The target is head-tail connector protein from uncultured Alistipes sp.; the sequence may be one domain of it.

Target sequence: MMETPTPAFVTLTQLKRQCNVDYDDDDETLLAMGAAAEDTVIRMTNRPVAELVEAGDGRLPASLAQAVLILAGGFYAKREPDATLADVEWLIRPWQAI

Starting antibody Fv, with heavy-chain residues marked H:, light-chain residues marked L:, and each chain numbered sequentially: VH: QVQLVQSGAEVKKPGSSVKVSCKASGGVSDDEGPSWVRQAPGQGLEWMGGIIPINGVLNYAQKFQGRVTITADESTSTAYMELSSLRSEDTAVYYCARELLGTRSFRFWGQGTLVTVSS VL: DIVMTQSPDSLAVSLGERATINCKSSQSLLDKKYQINRLAWYQQKPGQPPKLLIYWASIRKSGVPDRFSGSGSGTDFTLTISSLQAEDVAVYYCQQTYSTPRTFGQGTKVEIK

The predicted pose of the binder on its target:
Amino acid sequence: MMETPTPAFVTLTQLKRQCNVDYDDDDETLLAMGAAAEDTVIRMTNRPVAELVEAGDGRLPASLAQAVLILAGGFYAKREPDATLADVEWLIRPWQAI
Amino acid sequence: QVQLVQSGAEVKKPGSSVKVSCKASGGVSDDEGPSWVRQAPGQGLEWMGGIIPINGVLNYAQKFQGRVTITADESTSTAYMELSSLRSEDTAVYYCARELLGTRSFRFWGQGTLVTVSS
Amino acid sequence: DIVMTQSPDSLAVSLGERATINCKSSQSLLDKKYQINRLAWYQQKPGQPPKLLIYWASIRKSGVPDRFSGSGSGTDFTLTISSLQAEDVAVYYCQQTYSTPRTFGQGTKVEIK
């Protein structure tokens, strides 16, 4: 790990918009929380990420991308790593493998 | 549905500069931050640099150090690439291209801008 | 920088026959976090910009015909056109997307024999 963790499928601009941030001081924090949210959402699907991206035609499917942003927003609002998974489960569930 | 429309062809003298524009239209894209790729006549593709979509950070290929400046104007959805100290070997078609987020692969390409450098 | 080398430089194939293009990188393109290979394939016809065919080495972009497939892992990759059509005459490029600077292979010209 050479750099601040960054997400692969959501952008700093999207994270700032989600969190209603219009300044740069929290850029690294937002990226790190976005990366943590993304890892959590992808892991909850229990599917290889390649399958998710193929289904989204090169993007993370829209409900999963929204789940990442919502979860990251919760992390940012409370600055708690374990915040609010229940808030996004309904977005992830259609993509979960049993 | 995203379209990238570039400025028109240019003829430049050695030592001068060129600024190529790339306007995004046709929808809202999560895949921000165009890259710039050039292609000399009869040659392959060469990445020059770009705005990394994830964090907005500019990155330049070392070959173009100090000669290329990439900027963007959010209000007009237009990105710019300026190449200075032009040489005859800079004659090429210059493309802007946008990544499909997550793949780092260029899904959307401008039509290309021919820049000819001759005395 | 990661050097991308394609072979052959040009290829002539009869209509309906298989075309195979190889691409080799100077280092592994395997992204271990996602267990995917960060390699793309593009098609470019004269006077046109490149068109994305395949990303992550093997995933076909929507709208790309099934006859195009990508395979390989690590440093060795292949683009296969299973039944060449007239509209497939183009130059094909591989590109590594593992790191910056993004780098392309030199291109492979495919023609009808």

Every structure and every verdict here is computed: predictions about the interface, not measurements of affinity, decide how each design is described.

Take the starting antibody as the baseline. In the first light-chain CDR, L:Tyr34 lies against target Ala8, Phe9 and Val49 and hydrogen-bonds to target Glu38. What happens with L:Y34I, which keeps a greasy side chain but gives up the ring and the hydroxyl? The design is computed to be far more unfavorable, and the baseline stands. The model no longer places L:Ile34 with confidence, so no new contacts can be read. Losing the aromatic ring, the polar group or both may be to blame; this edit cannot separate them.

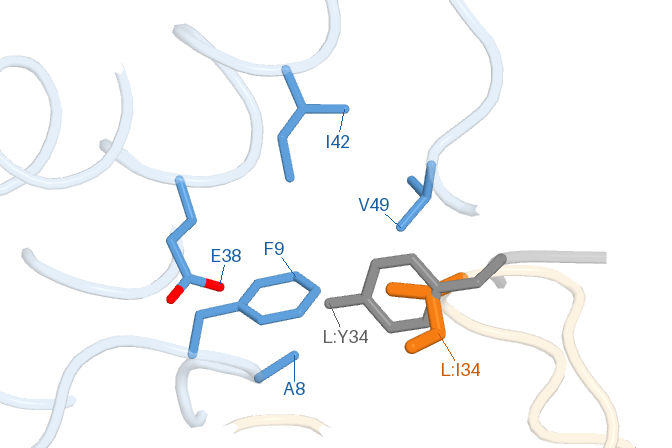
Close-up of L:Y34I, with the old side chain in gray, the new one in orange, and target Ala8, Phe9, Glu38, Ile42 and Val49 in blue. Dashes in these pictures mark polar contacts in a single prediction; the text goes by what most predictions agree on, which may be fewer bonds.

Now the second heavy-chain CDR. H:Ile54 rests on target Pro7 and Ala8, while its backbone hydrogen-bonds with the backbone of target Leu12. Does H:I54L, a swap between two greasy residues of equal size, matter? It does: the modelled interaction gets weaker, and the baseline is kept. H:Leu54 holds the backbone bond and the contact with target Ala8 but loses target Pro7. Since greasiness and size barely change, the shape of the side chain is the likely issue.

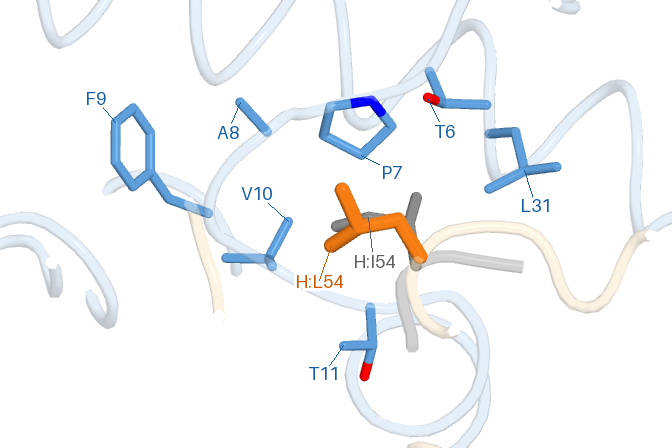
Close-up of H:I54L, with target Thr6, Pro7, Ala8, Phe9, Val10, Thr11 and Leu31.

In the third heavy-chain CDR, H:Leu101 sits against target Phe9 and Thr11. How does this spot take H:L101N, which puts a polar amide in place of a hydrocarbon? Badly, by the prediction: the modelled interaction gets much weaker, and the baseline does not move. The new residue has no reliable placement, so its contacts stay unknown. A plausible reading is that a polar side chain is a poor partner for the greasy ring of target Phe9.

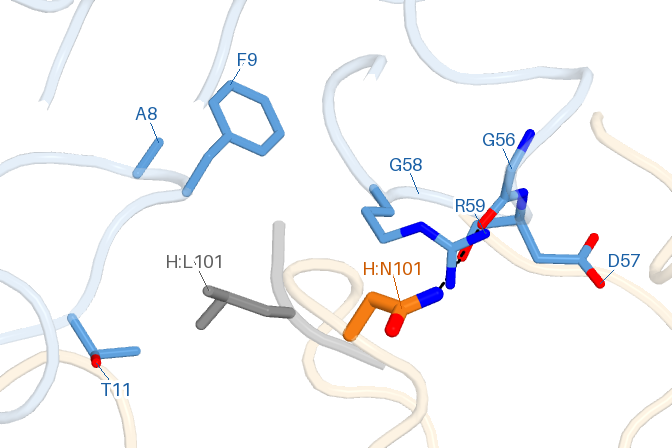
Close-up of H:L101N, with target Ala8, Phe9, Thr11, Gly56, Asp57, Gly58 and Arg59.

What if two positions change at once, as in H:N55F/L:Y34F? H:Asn55, in the second heavy-chain CDR, touches target Leu31. L:Tyr34 has the contacts already described, and phenylalanine keeps its ring while dropping the hydroxyl. The design is computed to be far more unfavorable, so the baseline remains. Neither new side chain is placed confidently. The missing hydroxyl may contribute, but with a bulky ring also arriving at H:55, the pair cannot say which edit does the harm.

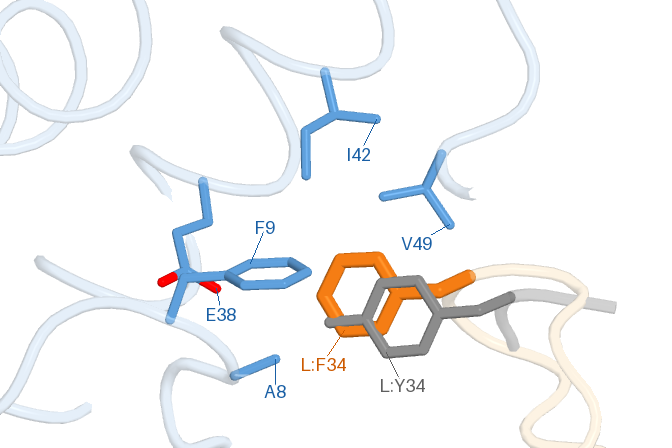
Close-up of L:Y34F, with target Ala8, Phe9, Glu38, Ile42 and Val49.

Can a residue that makes no steady contact with the target still matter? H:Ile52, in the second heavy-chain CDR, is such a residue, and H:I52D turns it from greasy to acidic. This design is computed to be far more favorable, and it becomes the new baseline. H:Asp52 itself still makes no steady contact. The one gain is elsewhere: the backbone of H:Asp30 now hydrogen-bonds to target Thr11. That alone hardly accounts for so large a change, and the contacts offer no fuller explanation.

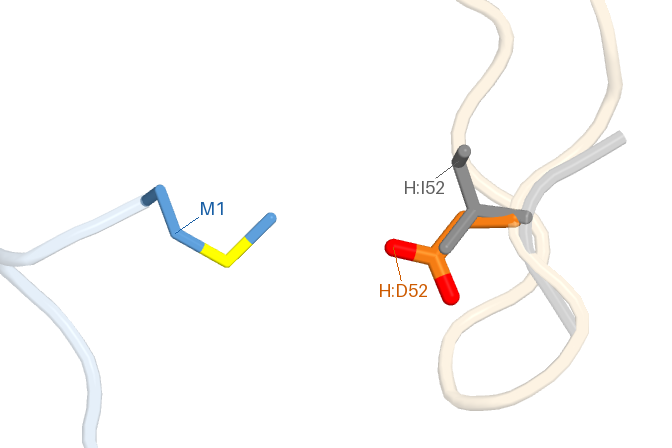
Close-up of H:I52D, with target Met1.

Return to two familiar positions with H:I54M/H:L101R. H:Ile54 still covers target Pro7 and Ala8 and keeps its backbone bond with target Leu12; H:Leu101 still meets target Phe9 and Thr11. Do a longer, flexible side chain and a positive charge help? The modelled interaction gets much weaker, and the baseline holds. H:Met54 reaches target Thr6, Phe9, Val10 and Thr11 and keeps the backbone bond, but H:Arg101 ends up against target Arg59. Those like charges should repel, a likely part of the problem, though the edits are not tested apart. The contact between H:Leu100 and target Gly58 and the salt bridge from L:Lys33 to target Asp39 also go.

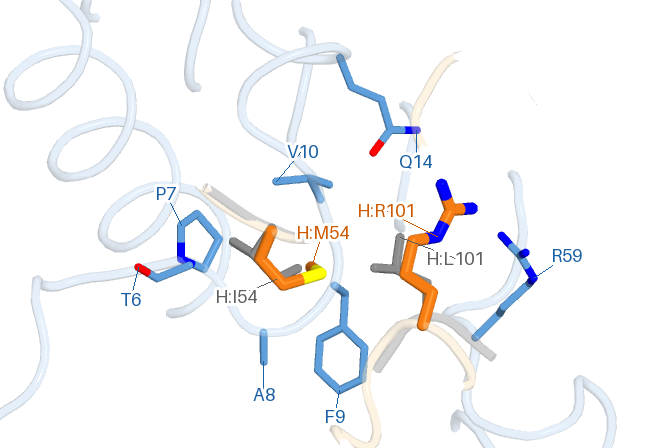
Close-up of H:I54M/H:L101R, with target Thr6, Pro7, Ala8, Phe9, Val10, Gln14 and Arg59.

L:Lys33, in the first light-chain CDR, forms a salt bridge with target Asp39. Is L:K33R, which keeps the positive charge, an even trade? Not in the model: the design is computed to be less favorable and is not carried forward. L:Arg33 turns instead to the backbone of target Thr6 and Ala35, and the bond from the backbone of H:Asp30 to target Thr11 disappears. Trading an acidic partner for uncharged ones is a reasonable explanation.

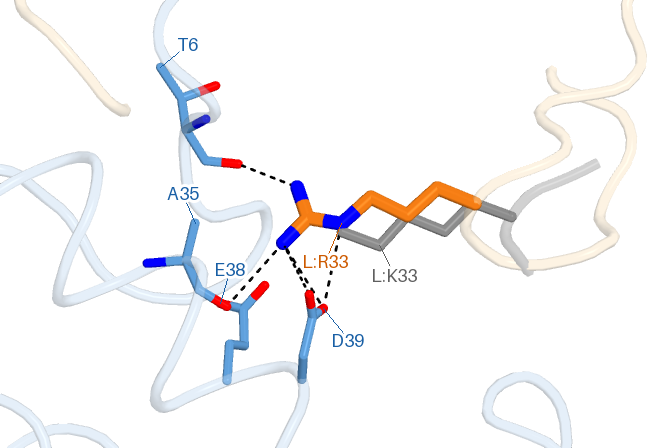
Close-up of L:K33R, with target Thr6, Ala35, Glu38 and Asp39.

Next comes H:T103R/L:Y34W. H:Thr103, in the third heavy-chain CDR, touches target Gly58, and L:Tyr34 now rests on target Ala8, Phe9 and Val49. Would more reach in one place and a larger ring in the other pay off? The modelled interaction gets much weaker, and the baseline survives. H:Arg103 keeps target Gly58 and adds a hydrogen bond to its backbone. L:Trp34 meets target Ile42 and Val49 but leaves target Ala8 and Phe9, and the salt bridge from L:Lys61 to target Asp57 is lost. The larger ring may fit poorly, but the pairing leaves that unproven.

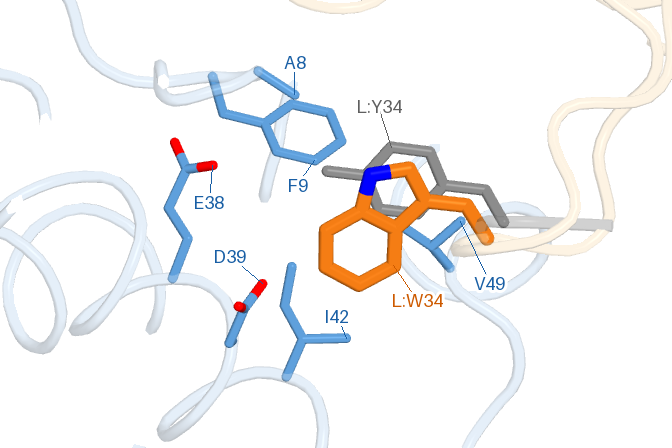
Close-up of L:Y34W, with target Ala8, Phe9, Glu38, Asp39, Ile42 and Val49.

How much can one small trim do? L:Ile36, also in the first light-chain CDR, only grazes target Ala50, and L:I36V shortens it slightly while keeping it greasy. This design is computed to be more favorable and becomes the baseline. L:Val36 still only grazes target Ala50. A smaller side chain may sit more easily beside that small alanine, but the listed contacts are unchanged and do not explain the gain.

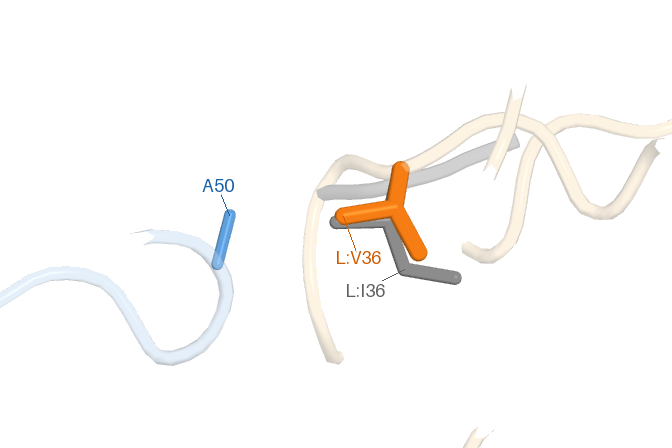
Close-up of L:I36V, with target Ala50.

In the second light-chain CDR, L:Ile59 lies on target Glu54, and L:Ser62 hydrogen-bonds to target Asp57 through both its backbone and its side chain. What does L:I59R/L:S62F do, bringing a positive charge near an acid and a ring in place of a hydroxyl? The design is computed to be far more unfavorable, and the baseline stays. L:Arg59 merely skims target Ala50 and Glu54, and L:Phe62 has only slight contact with target Asp57. L:Tyr34 gains hydrogen bonds to target Glu38 and the backbone of target Ala8, yet L:Lys33 gives up its salt bridge with target Asp39. Phenylalanine cannot replace the serine side chain's hydrogen bond, a probable cost, though the two edits remain entangled.

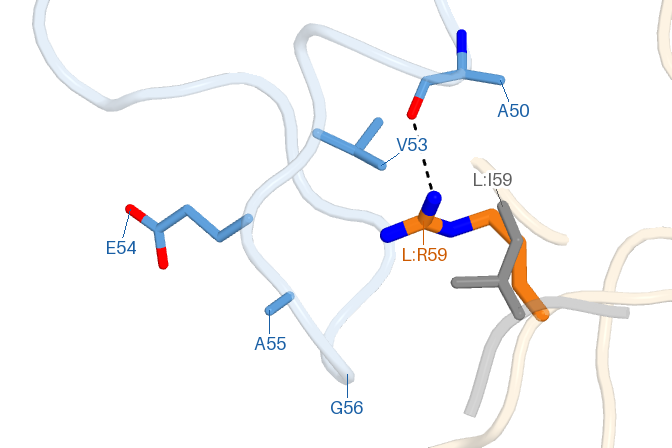
Close-up of L:I59R, with target Ala50, Val53, Glu54, Ala55 and Gly56.

Consider neighbors in the third heavy-chain CDR: H:L101V/H:G102S. H:Leu101 rests on target Phe9 and Thr11, and H:Gly102 shares a backbone-to-backbone hydrogen bond with target Ala8. Is a shorter greasy residue beside a small polar one an improvement? The modelled interaction gets stronger, and both edits enter the baseline. H:Val101 keeps both of its contacts. H:Ser102 gives up the bond with target Ala8 but touches target Phe9, and its side chain hydrogen-bonds to the backbone of target Gly58. Meanwhile H:Glu32 forms a salt bridge with target Arg59, while H:Ile54 loses target Ala8 and H:Asn55 loses target Leu31. The new polar and charged pairings probably help, but credit belongs to the pair.

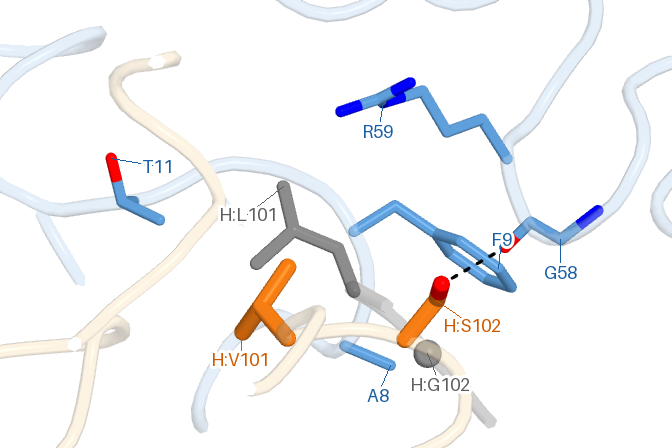
Close-up of H:L101V/H:G102S, with target Ala8, Phe9, Thr11, Gly58 and Arg59.

In this baseline H:Ile54 touches target Thr11 and keeps its backbone bond with target Leu12, while L:Trp56, in the second light-chain CDR, covers target Val49, Ala50 and Val53. What follows from H:I54F/L:W56F, a ring added on one side and a smaller ring on the other? The design is computed to be less favorable, so the baseline is unchanged. H:Phe54 spreads over target Thr6, Pro7 and Leu31, but L:Phe56 retains only target Val53. The lost greasy coverage on the light-chain side is a likely cost, though the effects cannot be divided.

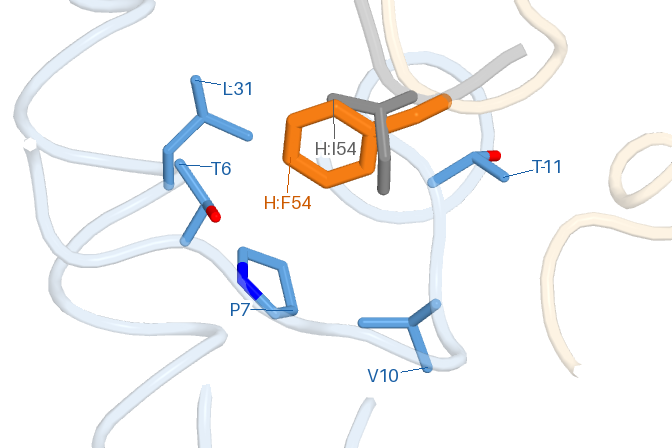
Close-up of H:I54F, with target Thr6, Pro7, Val10, Thr11 and Leu31.

H:Asp31, in the first heavy-chain CDR, contacts target Arg59 and forms a salt bridge with it. Can a greasy side chain stand in, as in H:D31L? The modelled interaction gets weaker, and the baseline stays put. H:Leu31 finds no steady partner, and H:Glu32 loses its own salt bridge with target Arg59. Removing a negative charge that faces a positive one is the natural suspect.

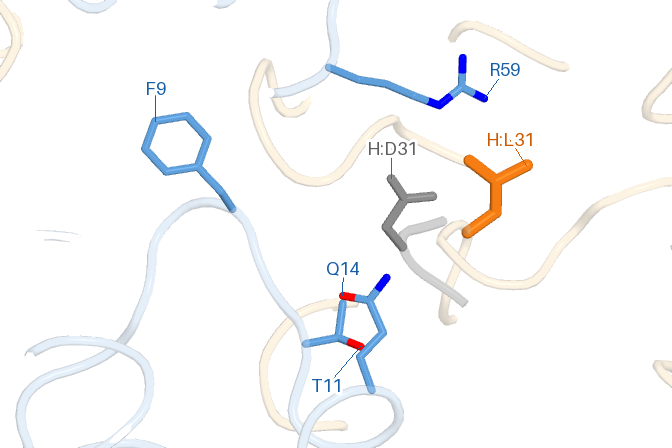
Close-up of H:D31L, with target Phe9, Thr11, Gln14 and Arg59.

L:Tyr55, a framework residue, rests on target Asp57 and Gly58 and hydrogen-bonds to the backbone of target Gly58. How much is that bond worth? L:Y55F removes the hydroxyl and keeps the ring. The prediction is essentially level, and the baseline is not replaced. L:Phe55 keeps both contacts without the hydrogen bond, which suggests that the ring matters more here than the polar group.

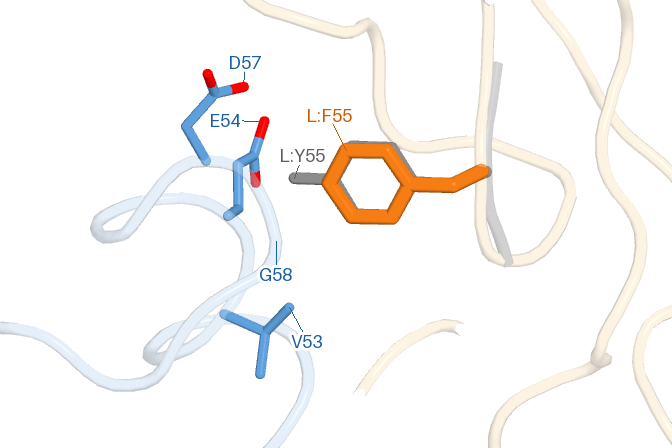
Close-up of L:Y55F, with target Val53, Glu54, Asp57 and Gly58.

Would a ring also serve at H:Leu100, in the third heavy-chain CDR, which lies against target Gly58 and Arg59? With H:L100F the design is computed to be less favorable, and the baseline remains. H:Phe100 touches the same two residues, but H:Glu32 loses its salt bridge with target Arg59 and H:Thr103 loses target Gly58. The bulkier ring may disturb its neighbors.

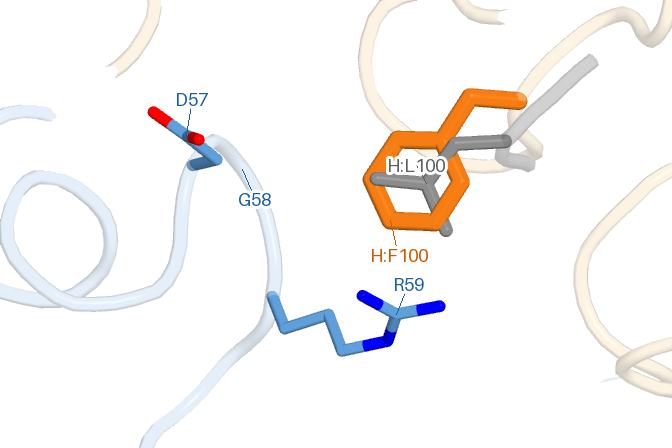
Close-up of H:L100F, with target Asp57, Gly58 and Arg59.

H:Arg107, at the far end of that same CDR, forms a salt bridge with target Asp57 but also sits near the like charge of target Arg59. What is left when H:R107N removes the charge? About the same predicted interaction, so the baseline is retained. H:Asn107 makes no steady contact. Perhaps the lost attraction and the relieved repulsion roughly cancel.

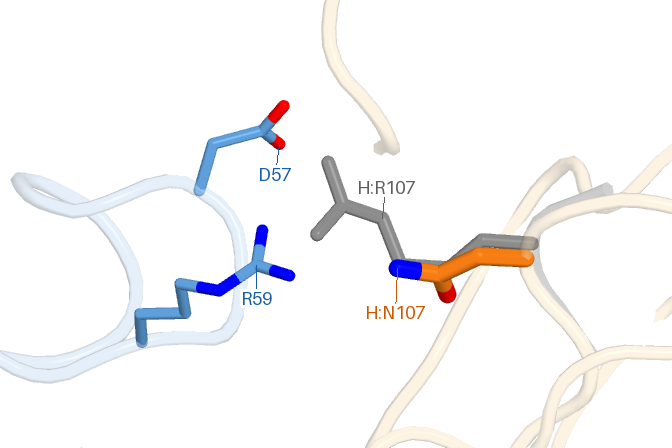
Close-up of H:R107N, with target Asp57 and Arg59.

One more question for H:Ile54, still touching target Thr11 and bonded through its backbone to target Leu12: does H:I54H, a polar ring, do better? The modelled interaction gets weaker, and the baseline holds. H:His54 meets target Thr6 and Pro7, adds hydrogen bonds to the backbone of target Pro7 and Val10, and keeps the backbone bond, while L:Trp56 loses target Ala50. Extra polar bonds evidently do not make up for the change, perhaps because isoleucine's compact, greasy character is gone.

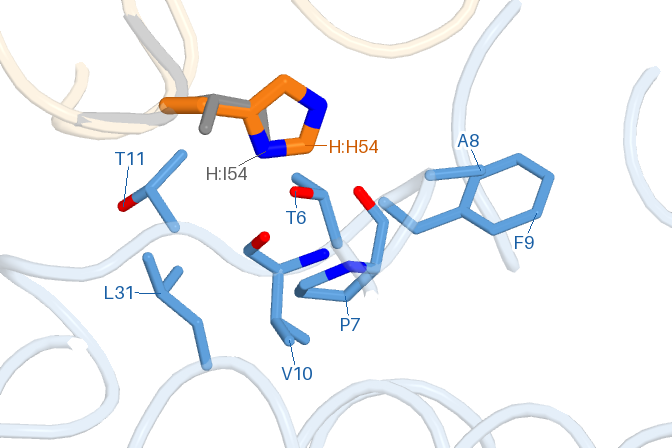
Close-up of H:I54H, with target Thr6, Pro7, Ala8, Phe9, Val10, Thr11 and Leu31.

The best design overall is therefore the last baseline, carrying H:I52D, L:I36V and H:L101V/H:G102S. It is computed to be far more favorable than the starting antibody.

Final design: VH: QVQLVQSGAEVKKPGSSVKVSCKASGGVSDDEGPSWVRQAPGQGLEWMGGIDPINGVLNYAQKFQGRVTITADESTSTAYMELSSLRSEDTAVYYCARELVSTRSFRFWGQGTLVTVSS VL: DIVMTQSPDSLAVSLGERATINCKSSQSLLDKKYQVNRLAWYQQKPGQPPKLLIYWASIRKSGVPDRFSGSGSGTDFTLTISSLQAEDVAVYYCQQTYSTPRTFGQGTKVEIK

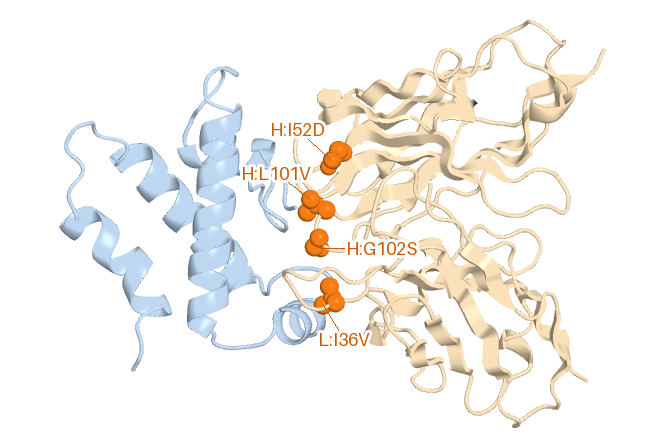
The whole final complex, with the target in pale blue, the binder in pale orange, and the changed side chains at H:52, H:101, H:102 and L:36 as orange spheres.

So what does this target want from a binder? The predictions favor a compact greasy residue at H:101, against target Phe9 and Thr11; asparagine fares badly there, and arginine does too, though in a pair. They favor isoleucine at H:54, where no replacement does better, and leucine rather than phenylalanine at H:100. Target Arg59 calls for acids: keep H:Asp31, with H:Glu32 alongside, and avoid bringing more positive charge close. On the light chain, keep tyrosine at L:34, where every replacement accompanies a large loss, although only isoleucine is tested alone. Keep lysine at L:33 for target Asp39, and an aromatic ring at L:55, with or without its hydroxyl. The broad ring of L:Trp56 and the small polar L:Ser62 look worth keeping, but their tests are paired with other edits. H:107 tolerates losing its charge. Finally, aspartate at H:52 and valine at L:36 are favored for reasons the contacts do not reveal, a reminder that positions with little or no contact deserve testing too.